Minibinder variants against a WYL domain-containing protein

Target, a WYL domain-containing protein from Archaea: MTFLTVGFKVWTTLNMSEIICKAIREQKVLEFTYDGHHRKVEPYCHGQSKKGKESLRGYQIAGGSNSRRVPFWRLFTVAKMGNLTLTDETFNGNRPHYNPNDKDLSPIHCNI

Starting binder: MKKKIIKIIEENPINQLEVARKILKMSKEGEINSEEFIKLLEELIKYLDDDDSDKADKTLLKIKDFLKRKIKESA

Structure prediction before any mutation:
């Protein structure tokens, strides 16, 4: 039971990372639930935070947030995402202020 | 100095930690040291340390609102 639960969590995180990098590579919009809000996000940079958490730098274009600033840049912890969905909606990848060498993420797994 | 900090918060900056560092530097230079302001800075640092981008942004907006009030009070 515990061993299978740990393997499932590792497998789920690796799959989410692959979905995120596919979305970044293909410039496709992601949807997921996060902190009780539905989020529609243009993904830009995926890597580990300073605390070693798998994270996504994304431009949130729709849904809610606790600050209510939408559209807005957000840093998301991948483990907190629910119902992560790769949509068919594409985006240009040209949102202002994007830095492909994101200082909050090291290592970077994939980016625009 | 208060207006400069407000402008930084109102921009859509991608790197919240760099924003926090700028605010700390500018607040020291501008001698913005009220107890309420310092508590807001501590809250901001806590949420950034926790990787809570939503709550960090909410705290930035509280800092903006505090500074706007102080500017109005001194007008």
């Amino acid at each position: 039971m515990t061993f299978l639960t740990v393997g499932f969590k590792v497998w789920t995180t690796l799959n989410m990372s692959e979905i995120i990098c596919k979305a970044i590579r293909e410039q496709k919009v992601l949807e997921f639930t996060y902190d009780g809000h539905h989020r529609k996000v243009e993904p830009y940079c995926h890597g580990q935070s300073k605390k070693g958490k798998e994270s996504l730098r994304g431009y949130q274009i729709a849904g809610g947030s606790n600050s209510r600033r939408v559209p807005f840049w957000r840093l998301f912890t991948v483990a907190k995402m629910g119902n992560l969905t790769l949509t068919d909606e594409t985006f240009n990848g040209n949102r202002p202020h994007y830095n492909p060498n994101d200082k909050d993420l090291s290592p970077i797994h994939c980016n625009i | 100095m208060k207006k400069k900090i407000i402008k930084i918060i109102e921009e859509n900056p991608i790197n919240q930690l760099e924003v926090a560092r700028k605010i700390l530097k500018m607040s020291k230079e501008g001698e913005i040291n009220s107890e309420e302001f310092i508590k807001l800075l501590e809250e901001l640092i806590k949420y950034l340390d926790d990787d809570d981008s939503d709550k960090a942004d909410k705290t930035l907006l509280k800092i903006k609102d505090f500074l706007k009030r102080k500017i109005k009070e001194s007008a």

All structures and binding changes were predicted by a model, not measured.

1. Carrying L61→E, the binder was predicted to bind less well than the starting design. L61, in binder helix 4, had rested against target R69. Glutamate might have paired with that arginine, but the variant could not be placed reliably, which hinted that the nonpolar contact was more useful.

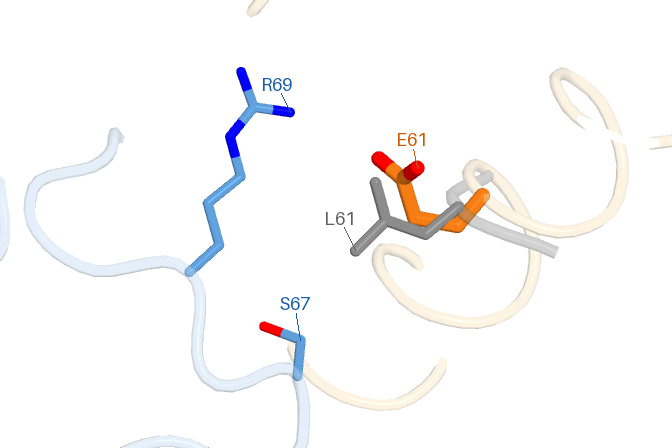
L61→E beside target S67 and R69, with the old side chain gray, the new one orange and target residues blue. Each close-up shows one of several predicted models, with close polar atoms joined by dashes; only those that persist from model to model count as bonds in the text.

2. Predicted binding to the target after N12→Q: reduced. Binder loop residue N12 had lain against target F72 and hydrogen-bonded to the backbone of target W73. Glutamine's extra methylene may have carried the amide past that partner, though no dependable complex emerged to show it.

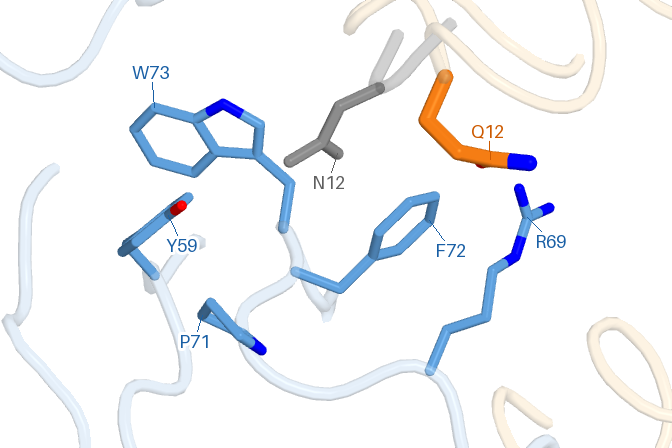
N12→Q laid onto the earlier design's pose, near target F72 and W73.

3. With D51→Y, modelled recognition of the target deteriorated. The aspartate, in the binder loop before helix 4, had hydrogen-bonded to target S49. The variant's position was uncertain, but a bulky, neutral ring plausibly suited this lysine-rich patch less well than an acid.

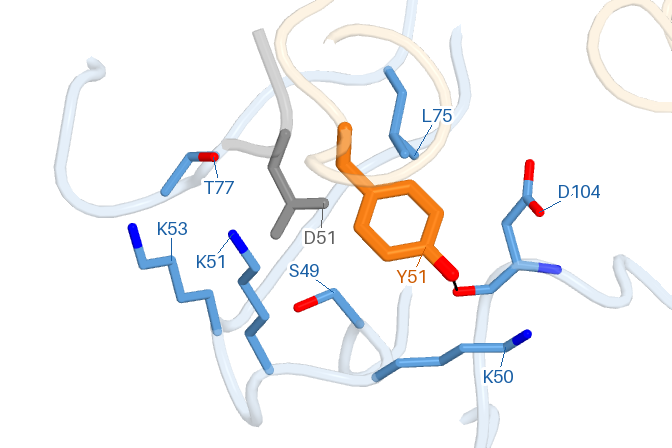
D51→Y near target S49, K50, K51 and K53.

4. Carrying L61→K, the binder was impaired in predicted binding relative to the best design so far, still the starting sequence. The mutation replaced the leucine touching target R69 with a like charge, and no clear binding mode resulted. Since both charges had fared worse here, loss of leucine's packing was the simplest shared explanation.

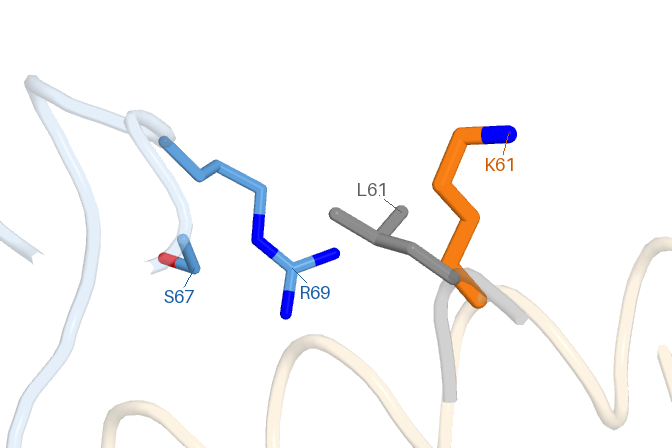
L61→K beside target S67 and R69.

5. Computed binding after D57→W: reduced. From binder helix 4, D57 had formed salt bridges with target R69 and R74, hydrogen-bonded to target S67 and touched target F72. The variant had no trustworthy placement, probably because a large, uncharged indole could not replace a carboxylate held between arginines.

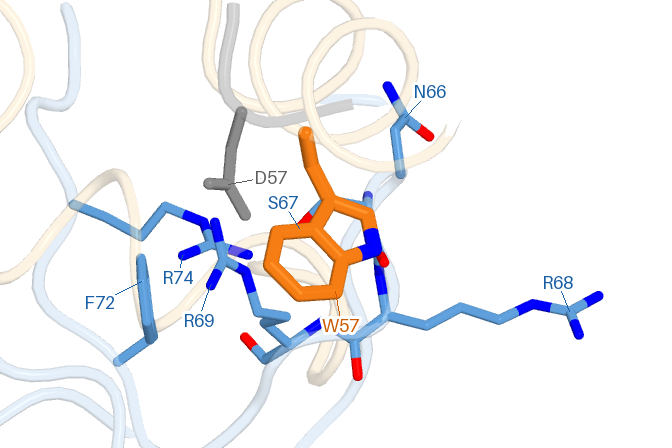
D57→W laid onto the earlier pose, among target S67, R69, F72 and R74.

6. Once D54→P was made, predicted recognition of the target worsened. D54, early in binder helix 4, had paired with target R39 and R74, nestled against target S65 and N66, and hydrogen-bonded to the latter's backbone. Proline offered neither the charge nor the hydrogen-bonding side chain, a likely reason the complex became uncertain.

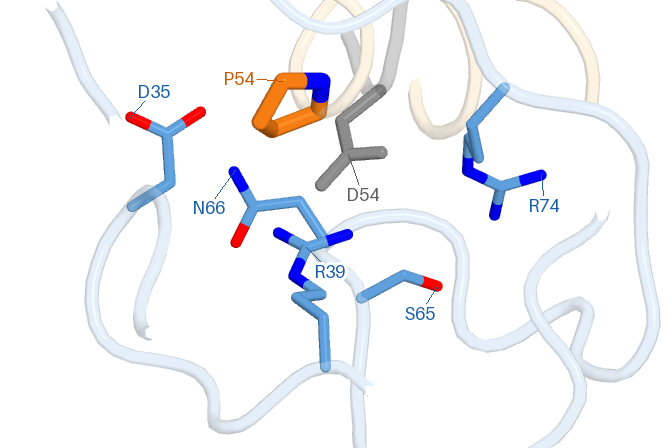
D54→P laid onto the earlier pose, near target R39, S65, N66 and R74.

7. Carrying D50→E, the binder was improved in predicted binding over the best design so far. D50, in binder helix 3, had only grazed target K51 and K53, and the glutamate found no lasting partner. Elsewhere, binder D57 gained packing against target R74, but the contacts at position 50 did not explain the gain. E50 was carried forward.

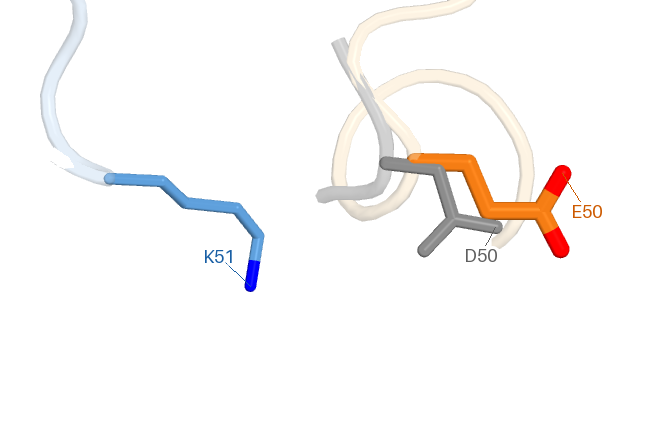
D50→E near target K51.

8. Modelled binding after K58→A: improved. In binder helix 4, both lysine and alanine touched target S67. Binder D54 gained a hydrogen bond to target S65, and binder N15 gained packing against target D104. Removing a long, positive side chain may have let the helix settle beside this arginine-bearing target loop. A58 was kept along with E50.

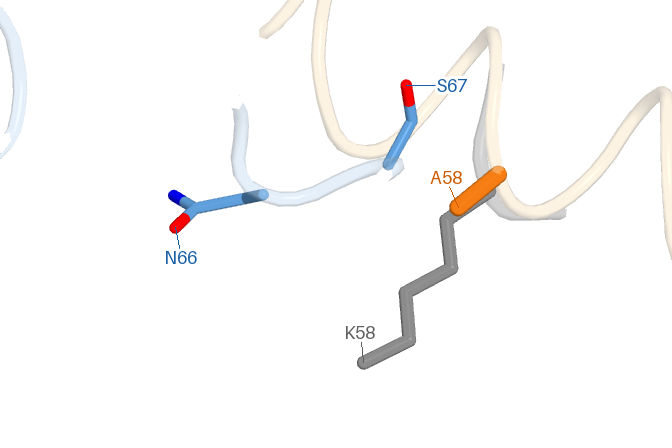
K58→A beside target N66 and S67.

9. With D57→Y, predicted recognition of the target deteriorated sharply. Binder D57 had still bridged target R69 and R74, and the tyrosine variant could not be positioned with confidence. As with tryptophan, lost charge and added bulk were both plausible causes.

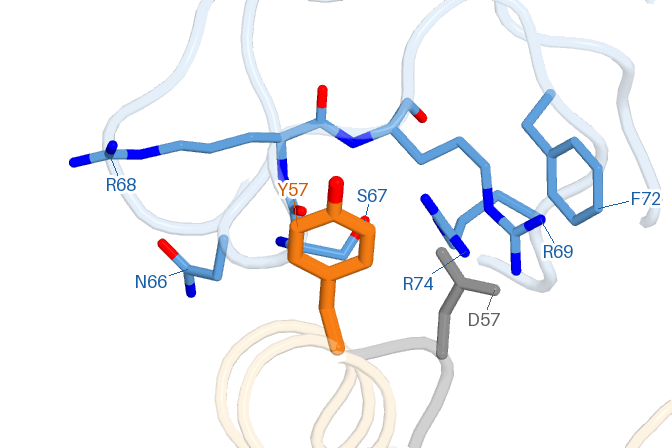
D57→Y laid onto the earlier pose, among target S67, R69, F72 and R74.

10. Carrying I14→D, the binder was greatly impaired in modelled binding relative to the best design so far. Binder loop residue I14 had packed against target R57, W73 and H97. Aspartate kept the main-chain hydrogen bond to R57 and added one to the backbone of target N99, but lost H97. Neighbouring binder N15 also lost its hydrogen bonds to target D102 and D104. An acid probably suited this partly aromatic surface poorly, with target aspartates so near.

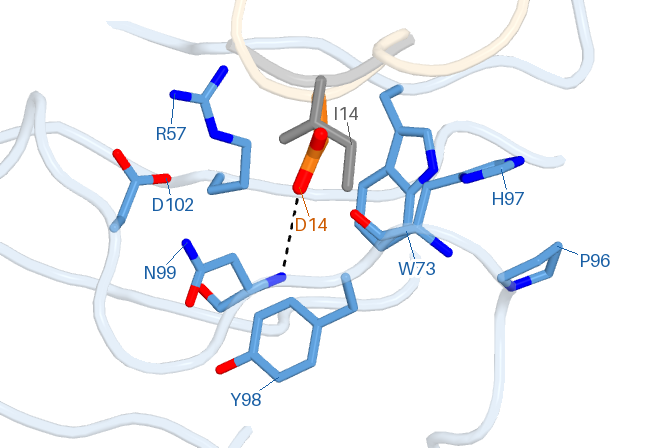
I14→D among target R57, W73, H97, N99 and D102.

11. Predicted binding after P13→Q: greatly reduced. In the same binder loop, P13 had sat against the rings of target F72, W73 and H97. No reliable arrangement was found with glutamine, which presumably lacked proline's compact nonpolar surface and its restraint on the backbone.

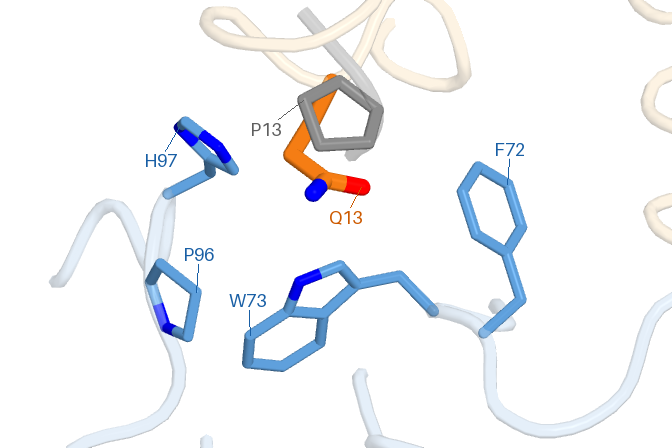
P13→Q near target F72, W73 and H97.

12. When D54→E was made, computed recognition of the target fell steeply. Glutamate retained the salt bridges to target R39 and R74 and the bond to the target N66 backbone, but lost the hydrogen bond to target S65. Binder S53 and D57 lost packing against target R74, and D57 against target S67 too, although binder D51 regained its bond to target S49. The longer side chain seemed to unsettle a closely fitted network.

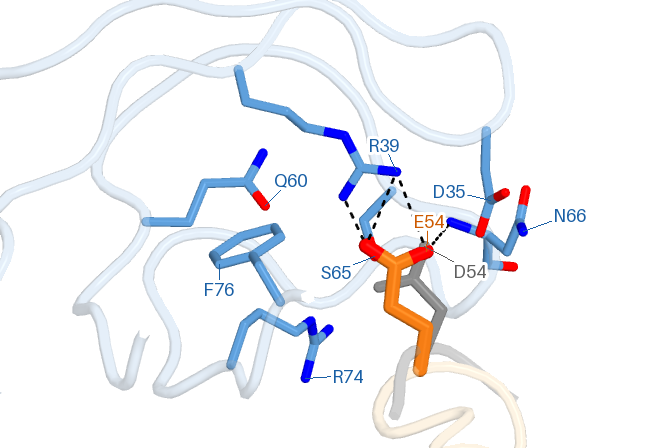
D54→E among target R39, S65, N66 and R74.

13. Carrying E18→M, the binder was about level with the best design so far in predicted binding. E18, in binder helix 2, had formed a salt bridge with target K103, whereas methionine made no persistent contact. That ion pair apparently contributed little. The mutation was not kept.

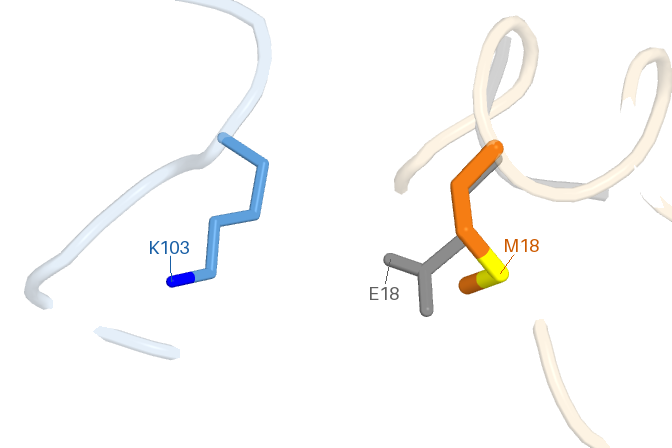
E18→M near target K103.

14. Modelled binding after A58→Y: much reduced. Tyrosine still touched target S67, but binder D54 lost its hydrogen bond to target S65. Packing also disappeared between binder P13 and target W73, and between binder S53 and target R74. With both lysine and tyrosine behind alanine, small size appeared to matter here.

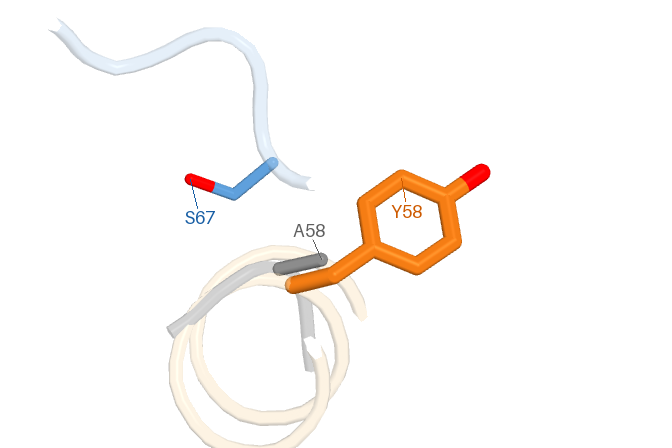
A58→Y beside target S67.

15. With D57→Q, predicted recognition of the target worsened greatly, and the binder's placement was unresolved. Glutamine could still offer hydrogen bonds, but not aspartate's salt bridges to target R69 and R74. Aromatic bulk was therefore unlikely to be the whole problem in rounds 5 and 9, since every replacement had removed a short, negative side chain.

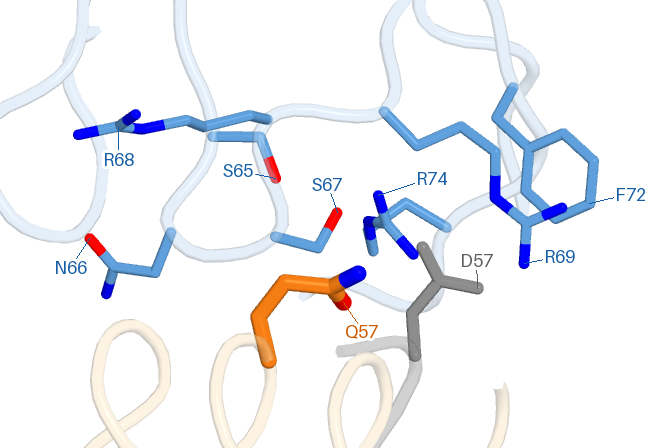
D57→Q laid onto the earlier pose, near target S67, R69 and R74.

16. Carrying L17→Y, the binder was essentially unchanged in computed binding from the best design so far. L17, in binder helix 2, had leaned on target K50, and tyrosine reached target D104 as well. However, binder P13, I14 and E18 lost contacts with target W73, H97 and K103, respectively. The gain and losses may have cancelled, and leucine stayed.

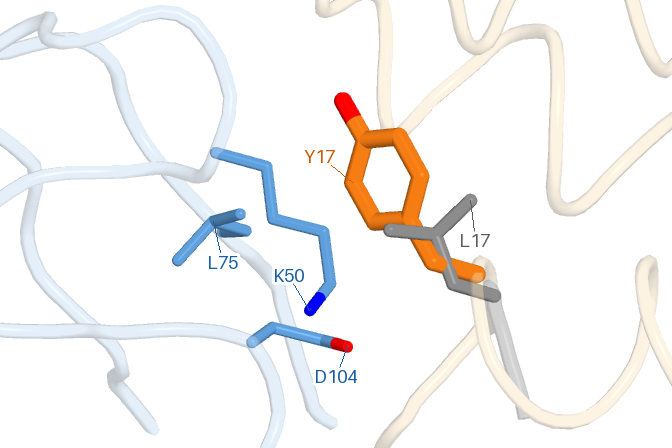
L17→Y near target K50, L75 and D104.

17. Predicted binding after D51→E: greatly improved. In the best design so far, binder D51 had touched target K51 and formed a salt bridge with target K53. Glutamate stayed against K51 and exchanged that bridge for hydrogen bonds to target S49 and the K51 backbone, while binder D49 lost its main-chain bond to the same lysine. Extra reach, with the charge that tyrosine had lacked, probably gave a better fit. E51 was carried forward.

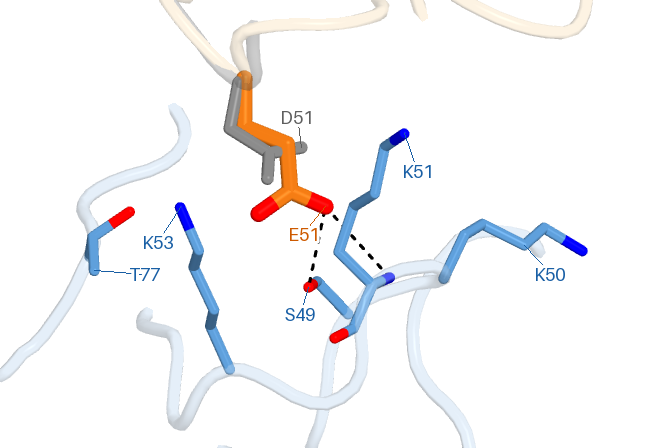
D51→E among target S49, K51 and K53.

18. Once P13→V was made, modelled recognition of the target deteriorated severely. The binder's proline had packed against target F72, W73 and H97, and valine yielded no convincing complex. Taken with round 11, this suggested that nonpolar character was not enough, and that proline's ring shape or rigidity mattered.

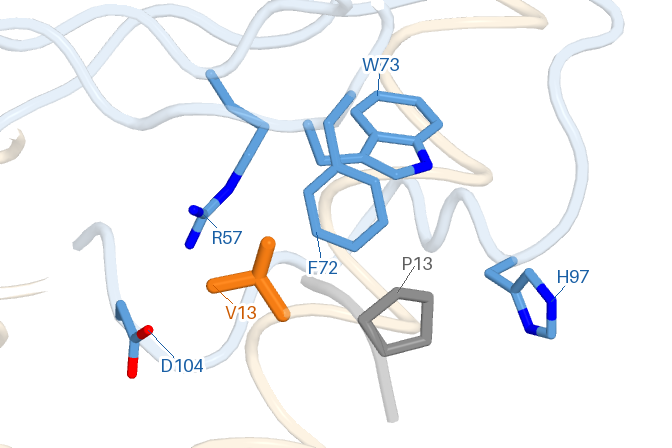
P13→V laid onto the earlier pose, near target F72, W73 and H97.

19. Carrying D54→S, the binder was far weaker in predicted binding than the best design so far. Its orientation on the target was left in doubt. Serine, though small and polar, could not reproduce the salt bridges to target R39 and R74. Alongside proline and glutamate, it implied that this position needed both aspartate's charge and its length.

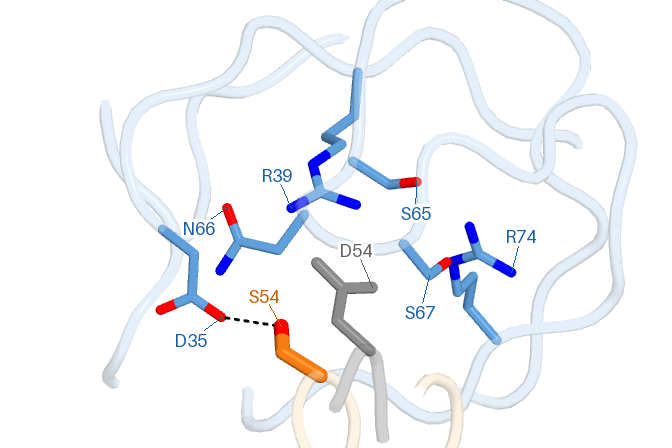
D54→S among target R39, S65, N66 and R74.

The best design overall carried D50→E + K58→A + D51→E. Its interface was modelled with confidence, and its predicted binding was far better than that of the starting design.

Final binder: MKKKIIKIIEENPINQLEVARKILKMSKEGEINSEEFIKLLEELIKYLDEEDSDKADATLLKIKDFLKRKIKESA

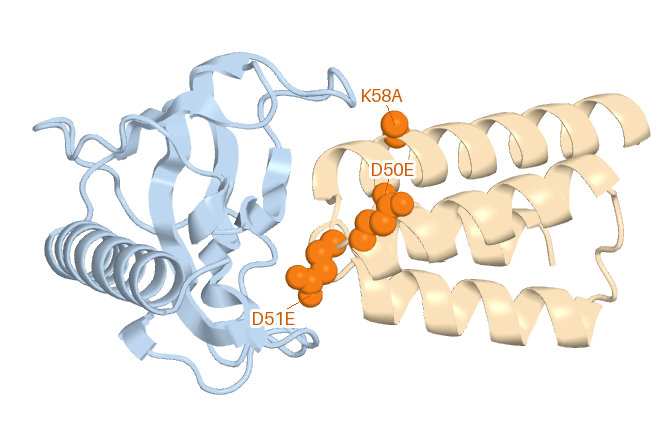
The final complex, with the target pale blue, the binder pale orange and side chains that differ from the start as orange spheres.

Against this target, the predictions favored aspartates at binder positions 54 and 57, where short acids engaged target R39, R69 and R74 and the target loop from S65 to S67. Beside them, they favored a small alanine at 58 and a nonpolar leucine at 61. At binder position 51, the longer glutamate was preferred, reaching target S49 and the backbone of target K51. Glutamate was also preferred at 50, without a clear structural reason.

On the target's aromatic patch of F72, W73 and H97, the predictions favored binder P13 and I14, with binder N15 hydrogen-bonding to nearby target aspartates. Asparagine was preferred to glutamine at binder position 12, although its early contacts were not among those of the final interface. Binder positions 17 and 18 tolerated the replacements tried.

The predictions argued against neutralizing the binder's acids at 54 and 57, lengthening the one at 54, or replacing the proline at 13. They also disfavored an acid at 14, tyrosine at 51, a large side chain at 58 and either charge at 61.